Changing a nanobody against a Burkholderia acetyltransferase

The starting design is a 114-residue nanobody (VHH) that sets all three CDR loops against a GCN5 family acetyltransferase from the Burkholderia cepacia complex. All structures and binding effects described here are computed, not measured.

Target sequence: MHFRSAVVSDLASIEELLRINGLPTEGVAEHMTNFVVAEELSAVVGCGGIEYYDNFALIRSVAVAEHARGSGLGKSIVSHLLTACRAHAVQSVCLLTTTAEEYFAGLGFVRVARHEVPPSLLASSQFQGVCPGSATAMLMAL

Starting nanobody: DVQLQESGGGLVQAGGSLRLSCAASGSLSSNAMRGWWRQAPGKEREFVARILGRRFIDLADSVKGRFTISIDSAENTLALQMNRLKPEDTAVYYCFARDRDDYWGQGTQVTVSS

Predicted starting complex, target first:
Amino acid sequence: MHFRSAVVSDLASIEELLRINGLPTEGVAEHMTNFVVAEELSAVVGCGGIEYYDNFALIRSVAVAEHARGSGLGKSIVSHLLTACRAHAVQSVCLLTTTAEEYFAGLGFVRVARHEVPPSLLASSQFQGVCPGSATAMLMAL
Amino acid sequence: DVQLQESGGGLVQAGGSLRLSCAASGSLSSNAMRGWWRQAPGKEREFVARILGRRFIDLADSVKGRFTISIDSAENTLALQMNRLKPEDTAVYYCFARDRDDYWGQGTQVTVSS
């Protein structure tokens, strides 16, 4: 398993992985330089991305191919993204999730109401209707 | 399983200061969001201040520059330093914490006389 920064040629693979996982693809191309991919035998089997706003980061688009699930790959992708966020010196990291609230709580994220999200993050399309209104916002200080 | 206990409330003249403390018992996560809310008679409970970790601090506009929120390095003790108090600050002040669950204290009365 090899982790690397995404490049432009990865866009189609990332978008397909997101589509299969029922996740939005809007904004992926705009933020490609802050995506990571997990490779297995030269195939993209996982991805995740970050959007930066002032002193805050939004983790987005964490997805793992079905055959690679259950091996802790999603956790490894999030760990890589958090390392990047720490290197970027952000104050806190936010995300939206419909299915993984307990998983992120175990990592130290705390559930917040949408109005409790740092305001600069509201510029992300993820908060402007791309993610379902039922998605839970979660926040972790770095 | 977490219990929050406020202390430090009381009567003070306008312009004065008070320091509220909140002790936590039980297993509160070190990543918990902690804060203060207040409720004046006949009004809805309103946000005052919150802290997440050591550096993410958010204060209501009405208290910015007058109130300071902090966590004692001896852990599990949240503080609210209230300076330049106004009669409008009169309320019951509630300690709040959130990890996987929400926890509220019983409240402490702050009364600011003119």

Numbering runs sequentially along each chain, with no antibody scheme. In CDR1, N31 rests on target G108 and M33 on target V112. In CDR2, L52 lies across the target's L139, M140 and A141 strand, F56 meets the target's own F56, P118 and L139, and R50 hydrogen-bonds to the backbone of target E116. CDR3 supplies salt bridges: R98 to target E116, R100 to target E102, and D102 to target R111. All changes are to the nanobody, and each mutant is made from and compared with the best design so far.

1. Q: What does L52F/R100I do? A: The modelled interface deteriorates sharply, and no reliable pose emerges. Phenylalanine puts a bulkier ring where leucine fitted against the target strand, while isoleucine cannot keep the salt bridge to target E102. Either could be responsible.

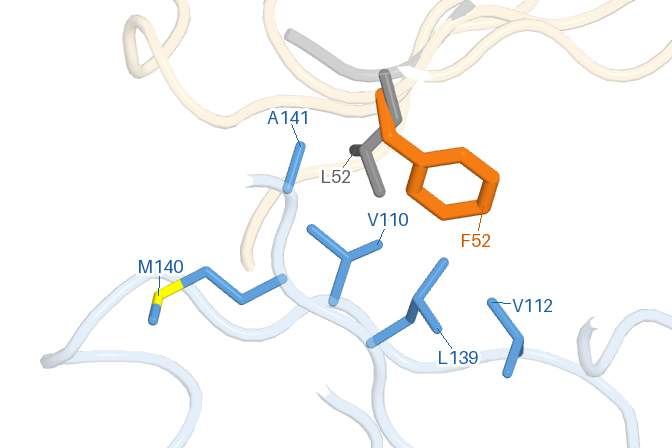
L52F near target V110 and L139 to A141, with the old side chain gray, the new one orange and target residues blue. In every panel, a dashed line is a polar contact in that particular model; the text follows the consensus of the predictions, so the two can differ.

2. Q: How does R50Q/R98L/R100Y fare? A: The modelled interface deteriorates badly, leaving the nanobody's placement uncertain. All three arginines faced target glutamates, E116 or E102. Stripping their positive charges at once plausibly spoils the match to this acidic surface.

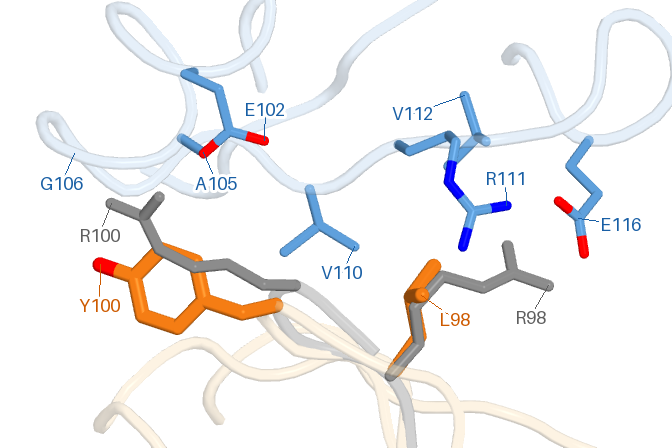
R98L and R100Y laid onto the earlier pose, near target E102, R111 and E116.

3. Q: What happens with R50Y/G53K? A: The modelled interface deteriorates, and the nanobody adopts a different pose. Y50 keeps the hydrogen bond to target E116's backbone and extends its packing over V117, P118 and P119. In CDR2, G53 grazed target A141, whereas K53 grazes R111 and V112. The tyrosine's wider contact does not make a better complex here.

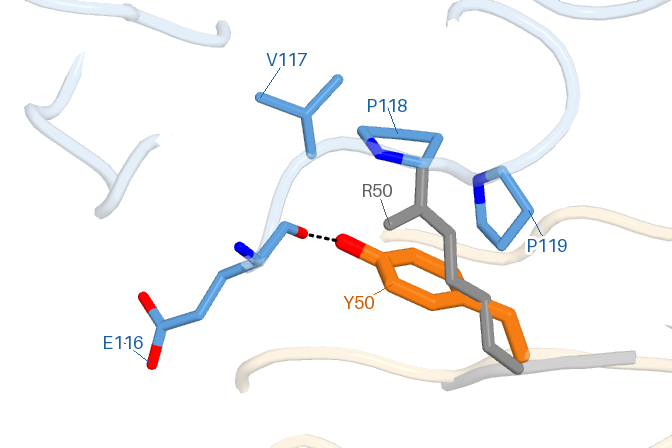
R50Y beside target E116 to P119, with the old binder laid onto the new pose.

4. Q: And L52R/R100T? A: There is a large deterioration in the modelled interface, with no dependable pose. Arginine brings a charge to the greasy strand patch that leucine covered, and threonine is short and neutral where R100 paired with target E102. Both look unfavorable, though their effects cannot be separated.

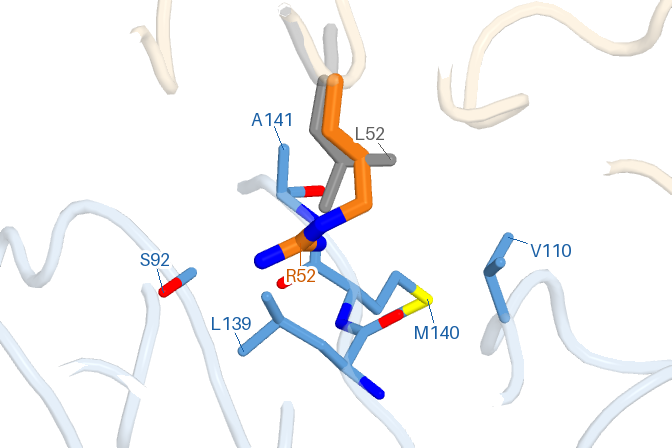
L52R laid onto the earlier pose, near target V110, L139 and A141.

5. Q: What comes of M33L/R100G? A: Here the modelled interface deteriorates severely, and the binder finds no clear position. Leucine keeps a hydrophobic side chain at the site that touched target V112. Glycine removes the one that reached E102 and A105 on the target helix, which seems the likelier culprit.

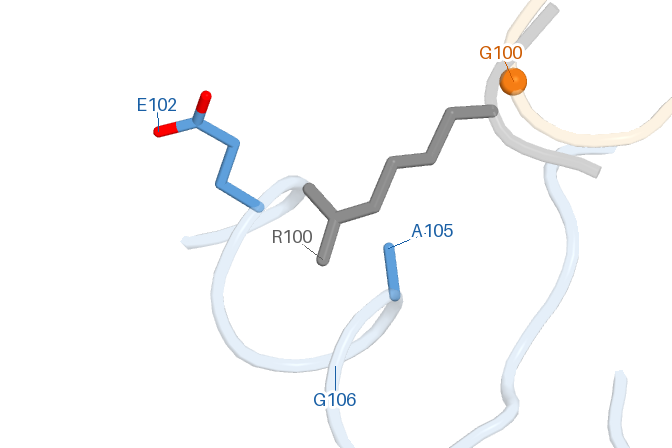
R100G beside target E102, A105 and G106.

6. Q: Where does D99S/R100F lead? A: To a steep deterioration of the modelled interface and no trustworthy pose. D99, in CDR3, only brushed target V110, so serine has little contact to lose. Phenylalanine might cover target A105 but offers no charge to E102. Every replacement of R100 has fared badly, although always alongside another change.

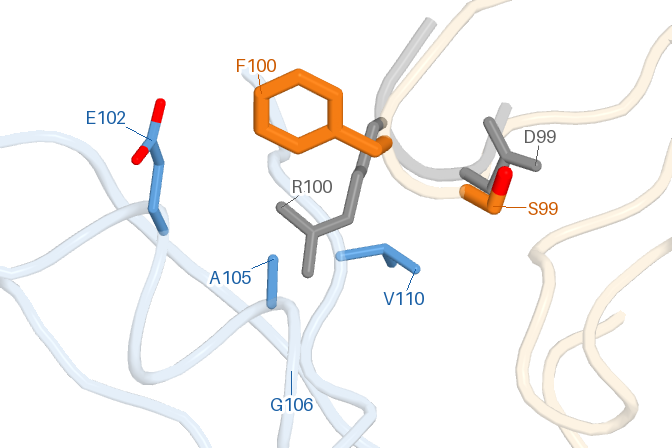
D99S and R100F near target E102, A105 and V110.

7. Q: What does R98Y do alone? A: The modelled interface deteriorates sharply, without a convincing pose. R98 packed on target V110 and R111, hydrogen-bonded to R111's backbone and formed a salt bridge with E116. Tyrosine removes the close approach of two positive charges, but the arginine's reach and polar bonds apparently matter much more.

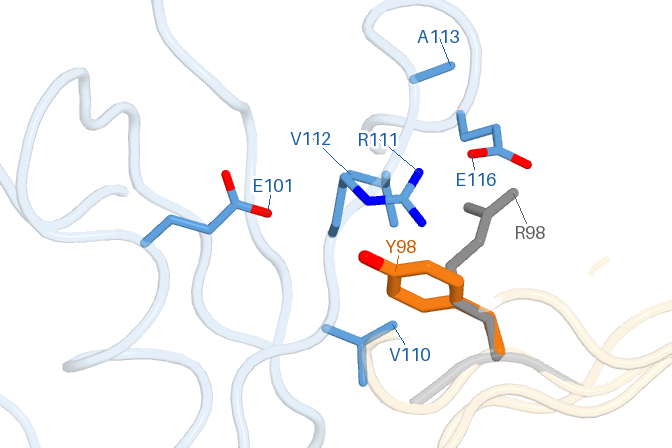
R98Y laid onto the earlier pose, near target V110, R111 and E116.

8. Q: How about M33A/R50W? A: A heavy deterioration of the modelled interface follows, and the pose is unresolved. Alanine shortens the side chain that reached target V112, while tryptophan sets a large neutral ring where arginine met E116. Lost packing, lost charge or crowding could each contribute.

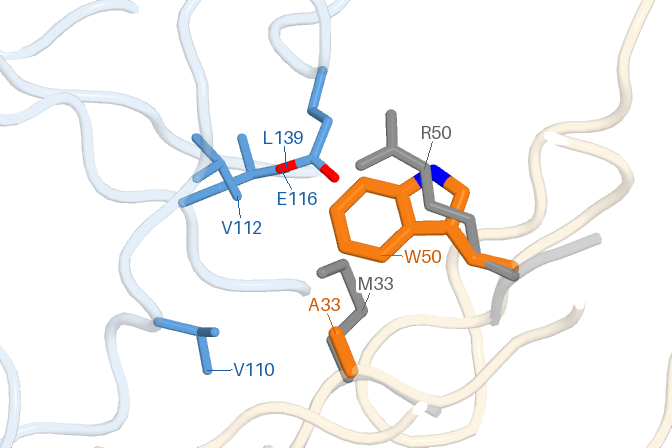
M33A and R50W near target V112, E116 and L139.

9. Q: What is the effect of L52I? A: The modelled interface deteriorates. Leucine touched target L139, M140 and A141, but isoleucine touches V110 and L139. Binder M33 also loses target V112, and binder F56 loses P118. The two side chains are equally large and similarly greasy, so branching closer to the backbone probably disturbs the fit.

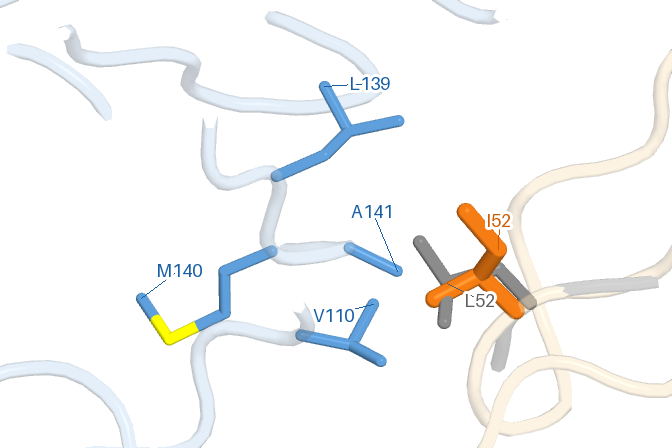
L52I beside target V110, L139, M140 and A141.

10. Q: How does R50L/F56W/R98Y turn out? A: The modelled interface deteriorates greatly, and no pose can be trusted. Both arginines facing target E116 are gone, and a larger ring occupies the site by target F56 and P118. R98Y was very damaging alone, so this says little about tryptophan.

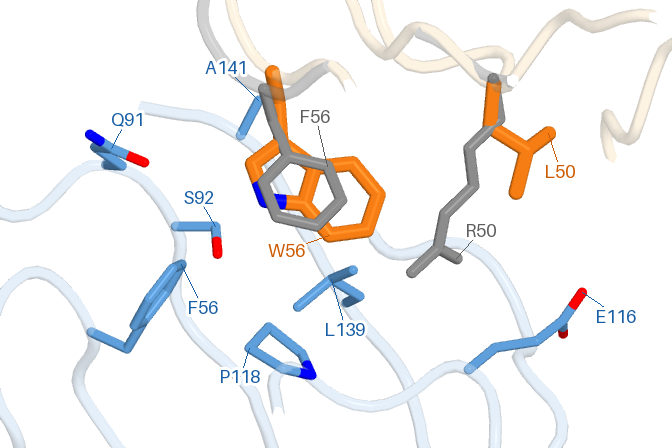
R50L and F56W laid onto the earlier pose, near target F56, E116 and P118.

11. Q: What does L28I/D58T bring? A: The modelled interface improves, and this becomes the best design so far. Neither position, in CDR1 and CDR2 respectively, holds a steady target contact before or after. Elsewhere, binder L52 adds target V110, R55 reaches target L142, and M33 trades target V112 for E116. The effect seems indirect, perhaps through loop shape, and cannot be assigned to either change.

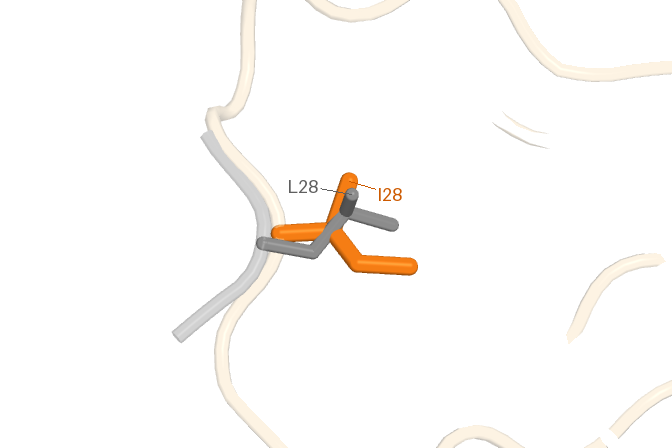
L28I, with no target residue close enough to draw.

12. Q: With L28I/D58T carried forward, what does G53R do? A: The modelled interface deteriorates drastically, with no credible pose. Glycine just skimmed target A141. A long, charged side chain may not fit there, or the loop may need the backbone freedom of glycine.

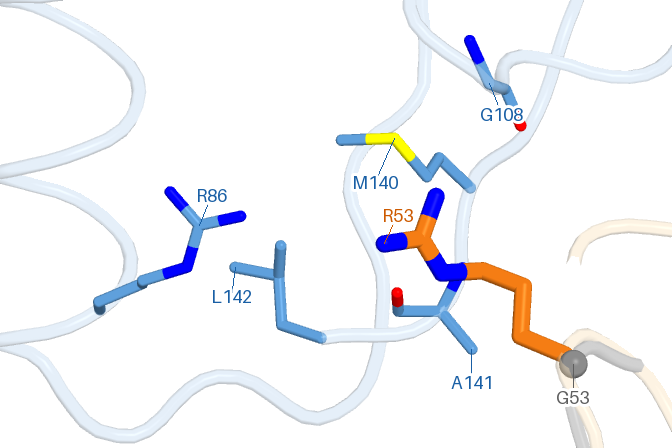
G53R laid onto the earlier pose, near target M140, A141 and L142.

13. Q: What about N31I/R50N/G53F? A: The deterioration of the modelled interface is large. I31 loses target G108, and N50 hydrogen-bonds to target E116 but no longer packs on it. F53 covers target V110, L139, M140 and A141, while binder L52 loses three of those residues, as though displaced by the ring. New contacts from A32 to target V110 and from R55 to target Q91's backbone do not compensate.

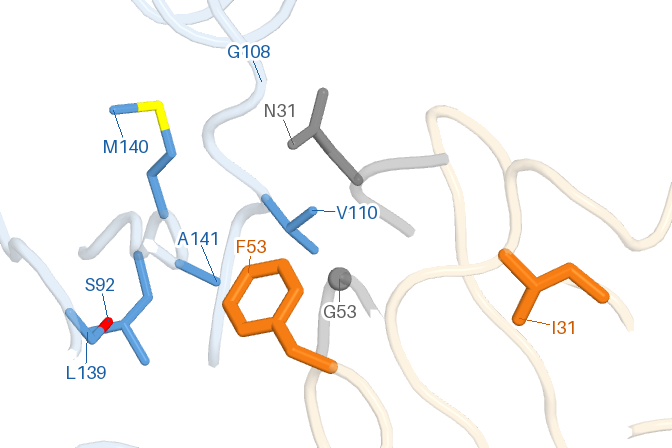
N31I and G53F near target G108, V110 and L139 to A141.

14. Q: What follows from R54G? A: The modelled interface improves, and the change is kept. This CDR2 position has no steady target contact as either residue. The new contact is in CDR3, where R100's backbone hydrogen-bonds to target R111. A second glycine beside G53 may let CDR2 settle more easily, but the contacts do not establish that.

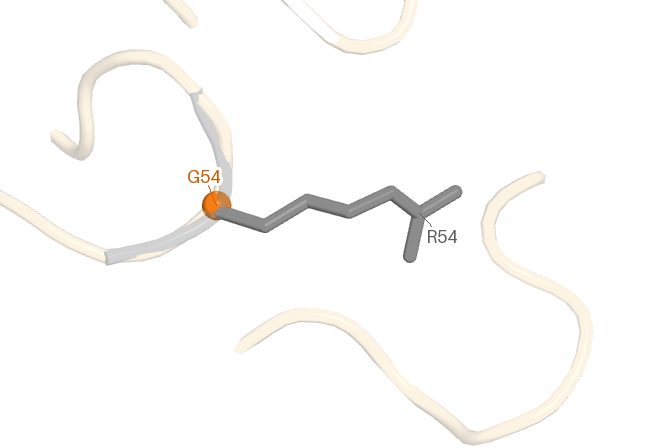
R54G, with no target residue near enough to be shown.

15. Q: How does R50K/G53N/R98E compare? A: The modelled interface deteriorates markedly, and the placement becomes unreliable. Lysine keeps the charge at position 50, but asparagine replaces the glycine by target A141, and glutamate turns R98's attraction to target E116 into likely repulsion. Changes at both 53 and 98 have already been very costly alone.

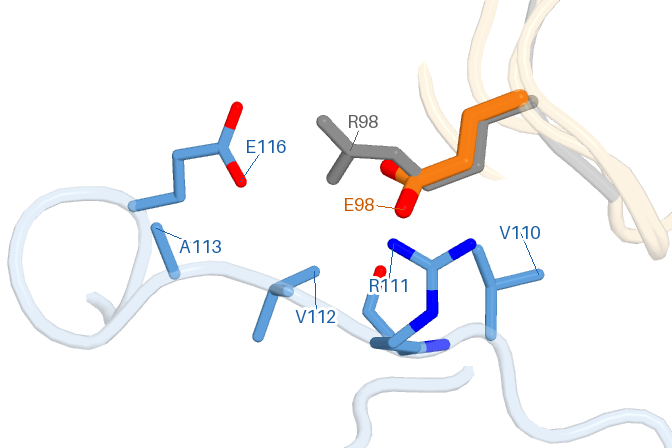
R98E laid onto the earlier pose, near target R111 and E116.

16. Q: What does N31L do? A: The modelled interface deteriorates sharply. Leucine rests on target G108 just as asparagine did, and the one contact lost is between binder F56 and target Q91. These contacts do not explain so large an effect, though a polar side chain may suit this site better.

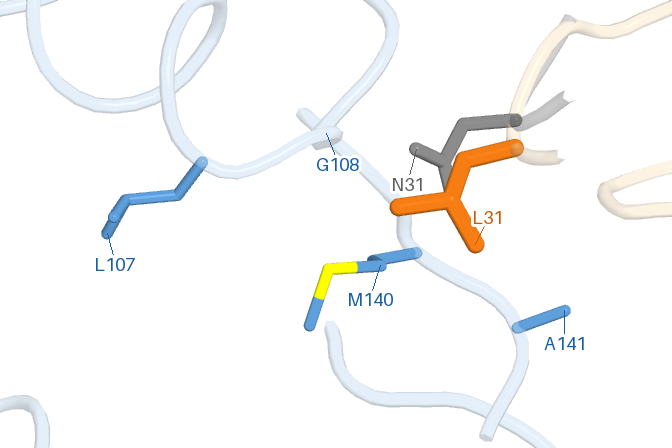
N31L beside target L107, G108 and M140.

17. Q: What happens with F56Y/D99H/D102E? A: The modelled interface improves, and all three changes are kept. Y56 holds target F56 and P118, exchanging Q91 and S92 for L139. Where D99 merely brushed target V110, H99 packs on it and hydrogen-bonds to the backbone of A105 and F109. R100 adds packing on target E102. Binder E102 loses the aspartate's salt bridge to target R111, which also loses its packing and charge clash with R98 and its hydrogen bond to R100's backbone. Histidine's bonds are an appealing explanation, but no mutant isolates them.

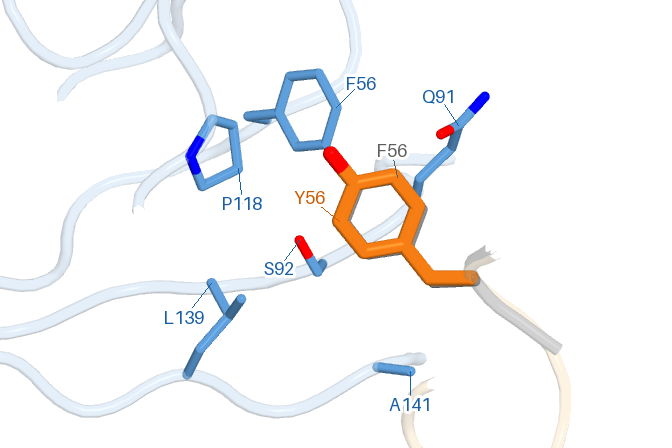
F56Y near target F56, Q91, S92, P118 and L139.

The best design overall carries L28I/R54G/F56Y/D58T/D99H/D102E. Its modelled interface is greatly improved over the start and is predicted with confidence.

Final nanobody: DVQLQESGGGLVQAGGSLRLSCAASGSISSNAMRGWWRQAPGKEREFVARILGGRYITLADSVKGRFTISIDSAENTLALQMNRLKPEDTAVYYCFARHRDEYWGQGTQVTVSS

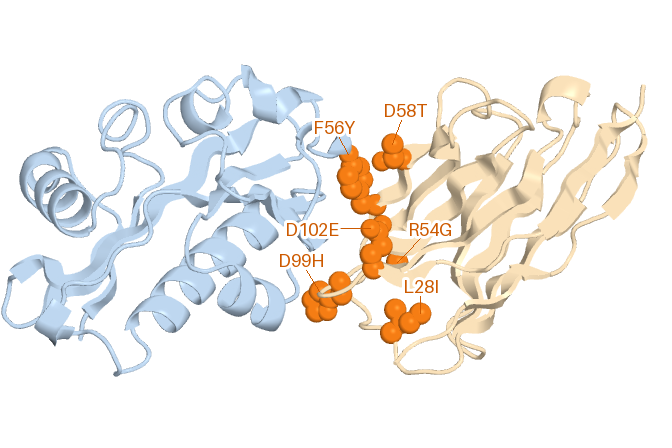
The final complex, with the target pale blue, the binder pale orange and the changed side chains as orange spheres.

For this target, the predictions favor a hydrophobic center with positive charges around it. Leucine at binder position 52 covers target V110 and L139 to A141, and an aromatic ring at 56 meets target F56, P118 and L139. R98 pairs with target E116 and bonds to R111's backbone, R100 pairs with target E102, and R50 packs on target E116. The evidence is direct for R98 and L52, but comes only from combined changes for R50 and R100.

At the edges, the favored design has asparagine at 31 on target G108, arginine at 55 on target A141 and L142, and histidine at 99 bonding to the target backbone. Glycine is favored at both 53 and 54, and the salt bridge to target R111 appears dispensable. The predictions argue against removing the arginines that face the glutamates, adding bulk at 53, making 31 greasy, or altering the shape of L52, even to isoleucine.